Interviewer: How does a nanobody grip a mostly helical surface where hydrophobic side chains lie among charged and polar ones? That is the problem at this site on RecU, the Holliday junction resolvase of Bacillus cereus.

The target: MTIRYPNGKRYNQASQPHKTPIKKHTYSNRGMSLEEELNETNEYYLTHNIACVHKKPTPLQIVKVDYPARSAAVVKEAYFKQPSTTDYNGVYKGKYIDFEAKETKNKTSFPLQNFHLHQIEHMKQVIAHNGIAFVIIKFTLFDELYLLDAKHIIAFWNRQNTGGRKSITKEEIVEHGSLLSCGYHPRIDYIRVLDTVYFS

The starting nanobody: QVQLVESGGGMVQPGGSLRLSCAASGFTFGDYDMSWVRRAPGKGPEWVSYIDSDSDVKLYADSVKGRFTISRDNAKNTLYLQMNSLKPEDTALYYCARIDGVGLRIVYWGQGTQVTVSS

This is the structural model for those sequences.
């Protein structure tokens, strides 16, 4: 099925769709960023009418703008603001979905310093309003991805703040999280896990 | 007025068991995550265990994992800590704590309950 904009252009075809043919081999998996994999995954979900999930815009501090025409602005200088793990949000089965995607090269744990307090507070707010909040954690050396509900992240954060570990062990992530299946359509099948954890 | 009252401490020999209770009043207990924190003589506070409001998530310090069990009864406004296989290193003043939602800060209440493990 082909979805088109009102002007006849294909829906979800970026202005440069040729830049997104994803090829996936053992070597290519390590060469492809988690962000790229998730963007392709979310595009697959959207075009197949499964879910509407997008990456939030990259936060920029705009420093200089020119107006060569009244209806045209040209950003001349900008800084990247607090980088991050890119935030994703959307809707699946009528529920608001909000998640972070994080990577680590550590073999045994995931550092909590990869979160900021405002991210933890945001996750808590999403849960309080009956949304779905989670984190996808990739252990890059093992090429393993886990989905972990935000309630666990909040608990580990509280543990750190009361004098416990400053990290989440891989064993804890395996225990409390769900291993994600990876393939080509979709690249990272997180919706299947959502169905099991949140919609069963 | 928020109140947390710990009880169930005492003296016990190594290998023994104790069950701590924390009676909560003055707030909606079921809305809050809770923790146990302990303070050994001459030391600062040490986090022991955590439980979320629905008992879905329970966490333990490595030093107590497998020996201690946290639980709660929201209908009775009571937090529990079952302590088995007690060691002299577990000797401390034990506090229950309500975790404040703002900034995810821990709050200490009352004077705690003393646990002493010695032969």
């Amino acid at each position: 099925m082909t979805i088109r904009y009102p002007n006849g252009k294909r829906y979800n075809q970026a202005s440069q769709p040729h830049k997104t043919p994803i090829k996936k081999h053992t070597y290519s998996n390590r060469g492809m960023s988690l962000e790229e994999e998730l963007n392709e995954t979310n595009e697959y979900y959207l075009t197949h009418n499964i879910a509407c999930v997008h990456k939030k815009p990259t936060p920029l501090q705009i420093v200089k703008v020119d107006y060569p025409a009244r209806s045209a602005a040209v950003v001349k200088e900008a800084y990247f603001k607090q980088p991050s793990t890119t935030d994703y949000n959307g809707v699946y089965k009528g529920k608001y979905i909000d998640f972070e995607a994080k990577e680590t090269k550590n073999k045994t744990s995931f550092p909590l310093q990869n979160f900021h307090l405002h991210q933890i507070e945001h996750m808590k707010q999403v849960i309080a309003h009956n949304g779905i909040a989670f984190v996808i954690i990739k252990f890059t050396l093992f090429d393993e991805l886990y989905l972990l509900d935000a309630k666990h992240i909040i608990a580990f954060w509280n543990r750190q703040n009361t004098g416990g570990r400053k990290s989440i062990t891989k064993e804890e992530i395996v225990e409390h999280g769900s291993l994600l299946s990876c393939g080509y359509h979709p690249r990272i099948d997180y919706i299947r896990v959502l169905d099991t954890v949140y919609f069963s | 007025q928020v109140q947390l009252v710990e009880s169930g401490g005492g003296m016990v020999q190594p290998g023994g068991s104790l069950r701590l209770s924390c009676a909560a009043s003055g707030f909606t207990f079921g809305d809050y995550d809770m923790s146990w924190v302990r303070r050994a003589p001459g030391k600062g506070p040490e986090w022991v265990s955590y439980i979320d409001s629905d008992s879905d998530v329970k966490l333990y310090a490595d030093s107590v994992k497998g020996r201690f069990t946290i639980s709660r009864d929201n209908a009775k406004n009571t937090l529990y800590l079952q302590m088995n296989s007690l060691k002299p290193e577990d000797t401390a003043l034990y506090y229950c704590a309500r975790i404040d939602g703002v900034g995810l800060r821990i709050v200490y209440w009352g004077q705690g309950t003393q646990v002493t493990v010695s032969s």

Designer: It has to cover nonpolar surface without leaving buried polar groups unpaired. Every structure and outcome here is a computed estimate, plausible but unmeasured. Numbering is sequential, following no antibody scheme.

Interviewer: What does V57S/I99S/G101D do to the binder?

Designer: It is predicted to be damaging. Val57 in CDR2 originally rests against target Lys151, His152 and Ala155, and Ile99 in CDR3 against target Asn158. The variant has no reliable placement, perhaps because serines cover less surface.

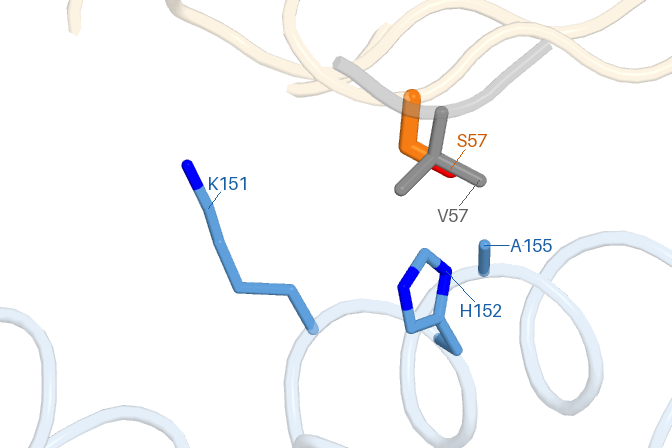
V57S beside target Lys151, His152 and Ala155, with the old side chain gray, the new orange and the target blue. Throughout, dashed lines are the polar contacts of just the one model drawn; a bond that most other predictions lack is treated as absent in the text.

Interviewer: And L59H/I99N/G103Y?

Designer: The prediction is damaging, with no dependable pose. Polar groups replace Ile99 and CDR2's Leu59, which covers target Ala155, Phe156 and Arg159, but no single edit can be blamed.

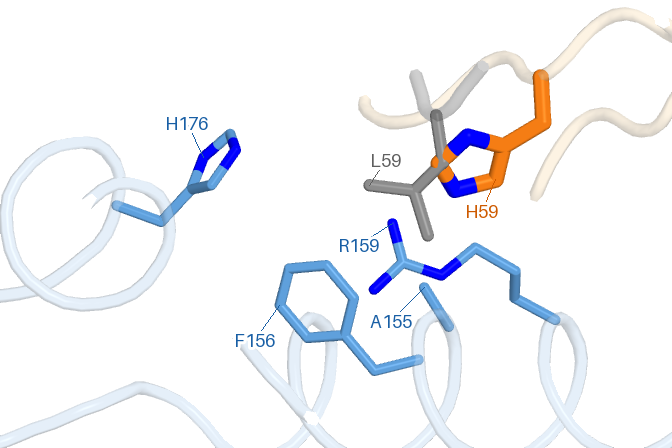
L59H beside target Ala155, Phe156 and Arg159.

Interviewer: D54S alone?

Designer: It is predicted to be tolerated, without gain, so the parent sequence stays. Neither CDR2 side chain makes a lasting contact, although the pose shifts.

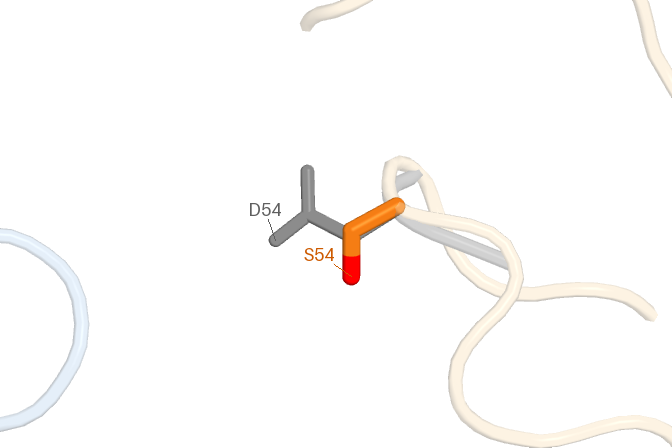
D54S, with no target residue close enough to draw.

Interviewer: What about Y50V/I99L/G101L?

Designer: This is expected to be damaging. Tyr50 in CDR2 lies against target Ala155 and Asn158, which valine may struggle to reach, but no trustworthy pose confirms that.

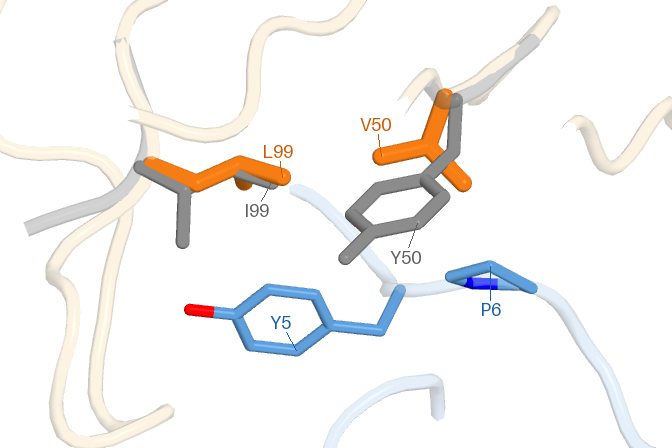
Y50V and I99L with target Tyr5 and Pro6.

Interviewer: V57D/L59I/I99N?

Designer: Also damaging, by prediction. Three hydrophobic contact residues change together, two becoming polar, and the binder's placement turns uncertain.

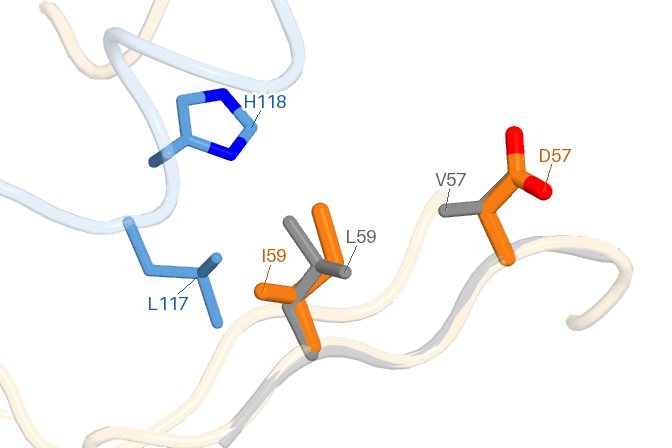
L59I and V57D with target Leu117 and His118.

Interviewer: How does G103D fare?

Designer: It is predicted to be damaging. Gly103 in CDR3 only grazes target Leu117 and Asn161, yet aspartate leaves no convincing pose. A negative charge may suit this spot poorly.

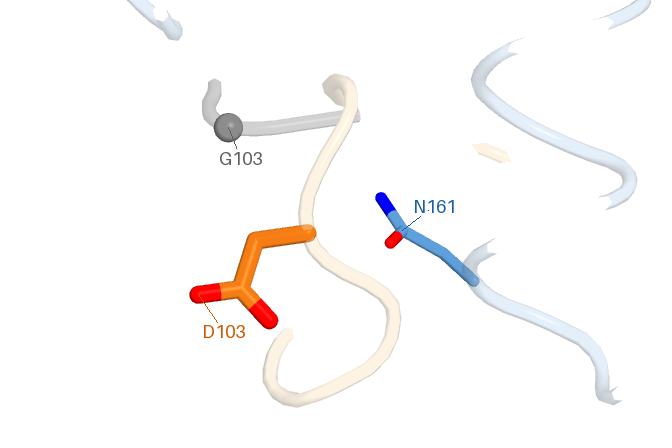
G103D with target Asn161.

Interviewer: And V102I?

Designer: The edit is predicted to be advantageous and joins the parent sequence. Val102 in CDR3 has no consistent partner, whereas isoleucine brushes target Glu121 and Lys124, presumably through its extra reach.

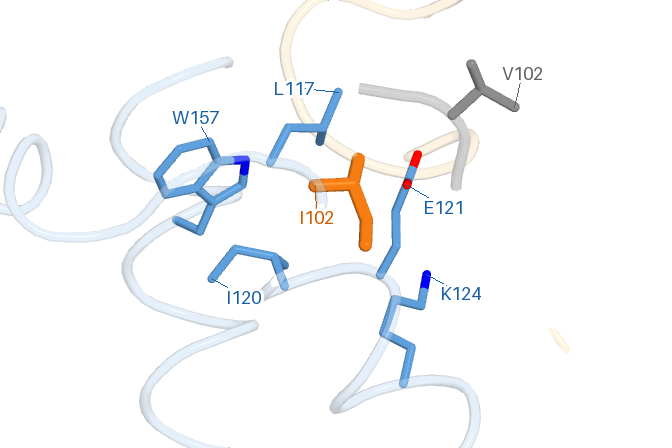
V102I with target Ile120, Glu121 and Lys124.

Interviewer: What about D33Y/G101K/L104S?

Designer: The set is predicted to be advantageous and is carried forward. In CDR1, Tyr33 trades aspartate's hydrogen bond to target Asn158 for packing against Ile154, a natural partner for a ring. Binder Tyr50 now bonds to that asparagine. In CDR3, Lys101 gains a backbone hydrogen bond to target Lys124, while Ser104 has no steady contact.

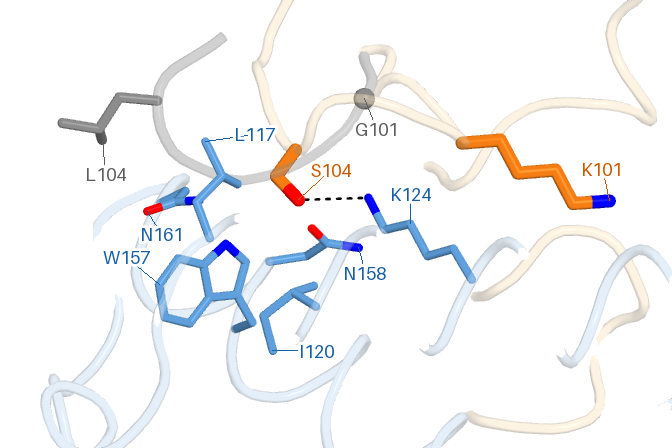
L104S and G101K with target Lys124, Trp157 and Asn161.

Interviewer: Y50L by itself?

Designer: That is expected to be damaging. Leucine still meets target Ala155 and Asn158 but cannot hydrogen-bond to the latter, suggesting that tyrosine's hydroxyl matters.

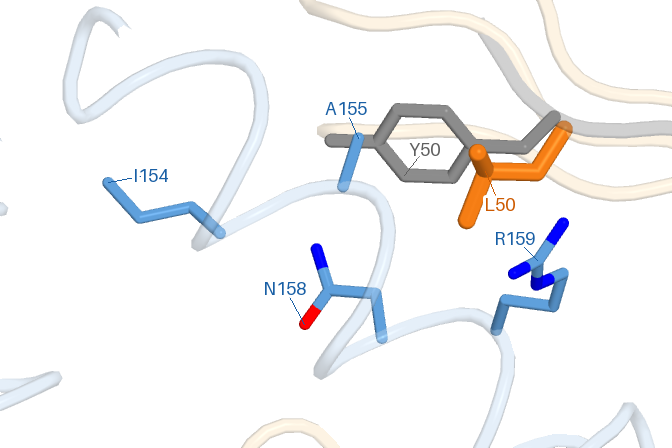
Y50L beside target Ala155 and Asn158.

Interviewer: Y33D/I102V/I106P?

Designer: Predicted to be damaging. Two adopted edits revert, packing against target Ile154 fades, and the pose shifts, with CDR3's Pro106 meeting target Thr2.

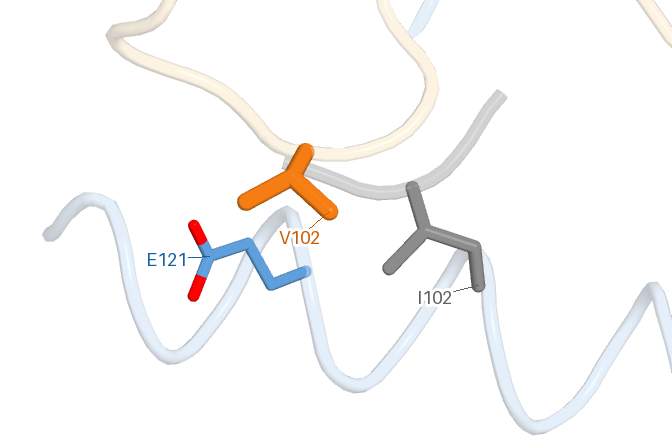
I102V with target Glu121.

Interviewer: How about D54S/I99L/G103T?

Designer: Probably damaging, though the prediction leaves doubt. Leu99 preserves isoleucine's contacts and Thr103 adds a backbone hydrogen bond to target Asn161, while framework Trp47 loses target Gly164. These contacts offer no clear explanation.

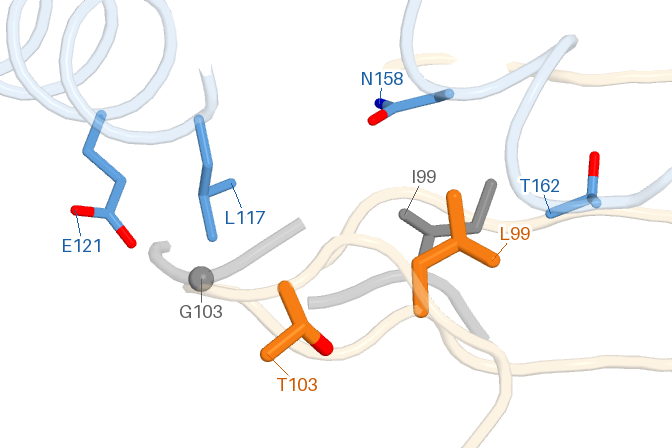
I99L and G103T with target Leu117, Glu121, Asn158 and Thr162.

Interviewer: K101D/G103R/S104L?

Designer: This is predicted to be severely damaging. The parent's Lys101 makes a backbone hydrogen bond to target Lys124, but the variant has no credible placement. Rearranged charge and added bulk may disturb CDR3.

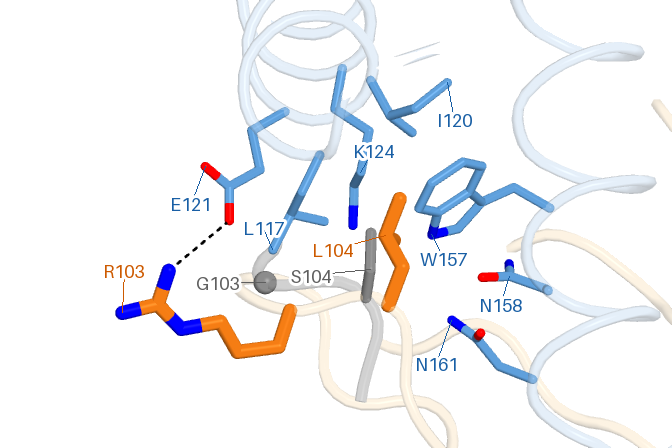
S104L and G103R with target Glu121, Lys124 and Asn161.

Interviewer: And I99L/G103T/R105A?

Designer: Predicted to be advantageous, it becomes the parent sequence. Thr103 replaces glycine's glancing contacts with a backbone hydrogen bond to target Lys124, Leu99 stays against target Asn158, and binder Asp56 regains its original salt bridge to target Lys151. Position 105 has no steady contact before or after. Since I99L/G103T seems to fare worse alongside D54S, alanine may help indirectly, through CDR3's shape.

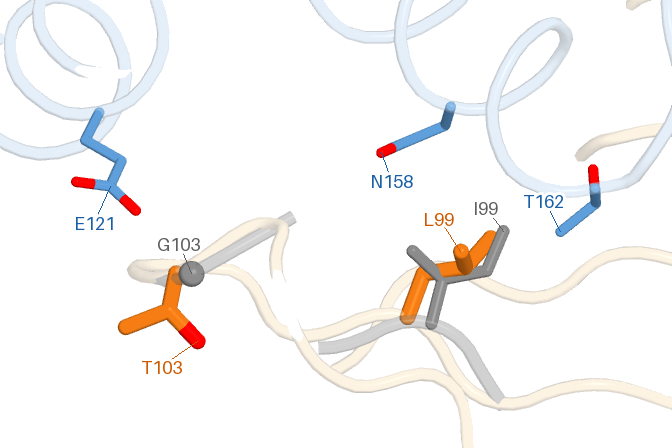
I99L and G103T with target Glu121, Asn158 and Thr162.

Interviewer: D54S/A105R/V107A?

Designer: The expected effect is very damaging. Arg105 merely skims target Asn161, and shortening CDR3's Val107 removes a light touch on target Thr162. Framework Val37 loses that threonine too, and binder Asp56 loses its salt bridge; both losses may contribute.

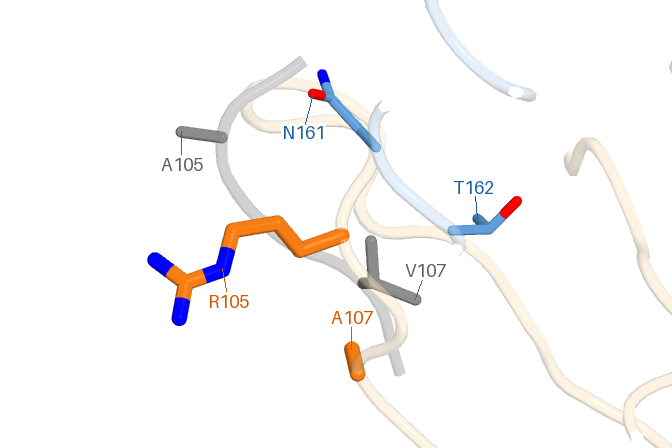
V107A and A105R with target Asn161 and Thr162.

Interviewer: What does Y33N/D100R/T103W do?

Designer: It is predicted to be strongly damaging. Arg100 and Trp103 engage target Glu121, but their predecessors' backbone hydrogen bonds to target Lys124 disappear, and arginine puts a like charge near that lysine. Asn33 also hardly reaches target Ile154. These costs plausibly outweigh the new salt bridges.

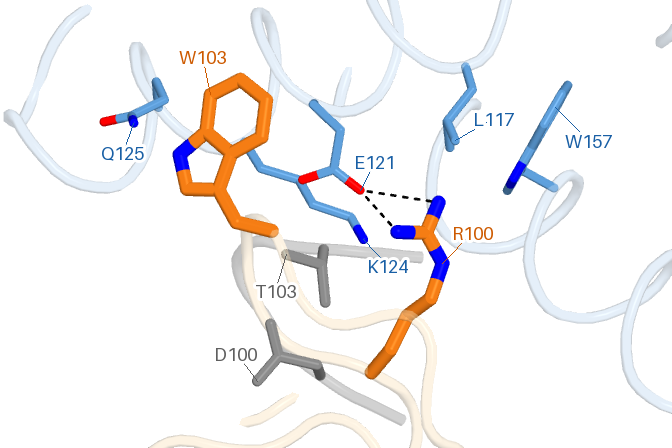
D100R and T103W with target Glu121, Lys124 and Gln125.

Interviewer: Y50L/K101A/S104Y?

Designer: Heavily damaging in the prediction, with no reliable pose. It replaces Tyr50 and Ser104, which in the parent sequence hydrogen-bond to target Asn158 and Lys124 respectively.

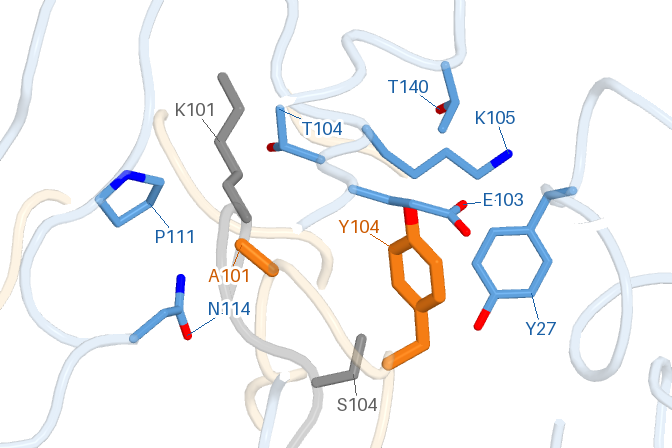
S104Y and K101A with target Tyr27, Glu103 and Lys105.

Interviewer: And K101E/T103S/S104M?

Designer: This is predicted to be slightly damaging. Glu101 forms a salt bridge with target Lys124, and Met104 settles against target Ile120 and Trp157. However, binder positions 100, 103 and 104 lose their hydrogen bonds to that lysine, possibly offsetting the gains.

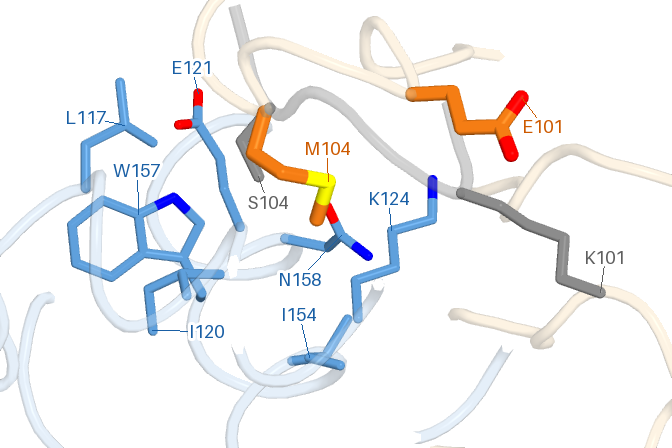
S104M and K101E with target Ile120, Lys124 and Trp157.

Interviewer: Y33D/K101D/V107A?

Designer: It is expected to be damaging. Asp33 bonds to target Asn158 instead of covering Ile154, and binder positions 37 and 107 lose target Thr162. New salt bridges to target Lys151 apparently do not compensate.

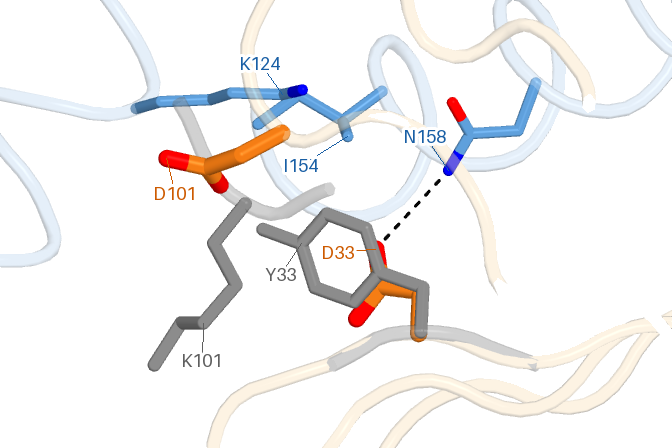
Y33D and K101D with target Lys124, Ile154 and Asn158.

Interviewer: Which design comes out best?

Designer: The one carrying D33Y/I99L/G101K/V102I/G103T/L104S/R105A, predicted to be far better than the start, with a confidently modelled interface.

Its sequence: QVQLVESGGGMVQPGGSLRLSCAASGFTFGDYYMSWVRRAPGKGPEWVSYIDSDSDVKLYADSVKGRFTISRDNAKNTLYLQMNSLKPEDTALYYCARLDKITSAIVYWGQGTQVTVSS

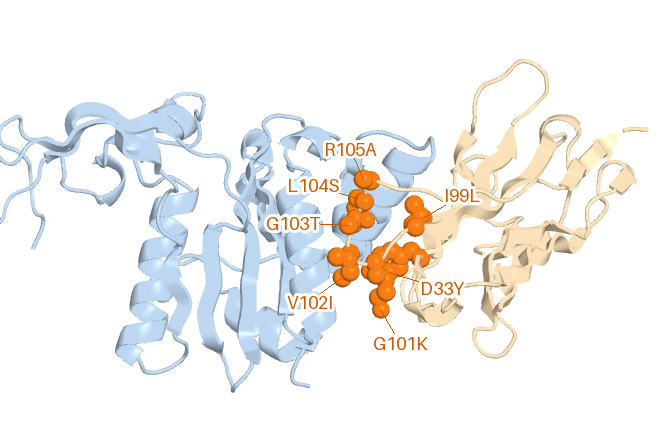
The final complex, with the target pale blue, the binder pale orange and the changed side chains as orange spheres.

Interviewer: So what does this target want?

Designer: The predictions favor hydrophobic cover edged with hydrogen bonds. Binder Tyr33 covers target Ile154, Leu59 covers target Ala155 and Phe156, and framework Val37, Trp47 and Trp109 surround target Thr162. Target Asn158 takes packing from Leu99 and a hydrogen bond from Tyr50, while target Lys151 pairs with acidic Asp56 and rests against Val57. In CDR3, they favor isoleucine at 102 and hydrogen bonds to target Lys124 from Asp100 and the small polar Thr103 and Ser104, two involving backbone.

Tyr50 and Ile102 have support from single edits; the rest is inferred from combinations and contacts. The predictions discourage polar replacements at binder positions 33, 57, 59 and 99, aspartate or bulky side chains at 103, and salt bridges gained at the expense of existing packing and hydrogen bonds.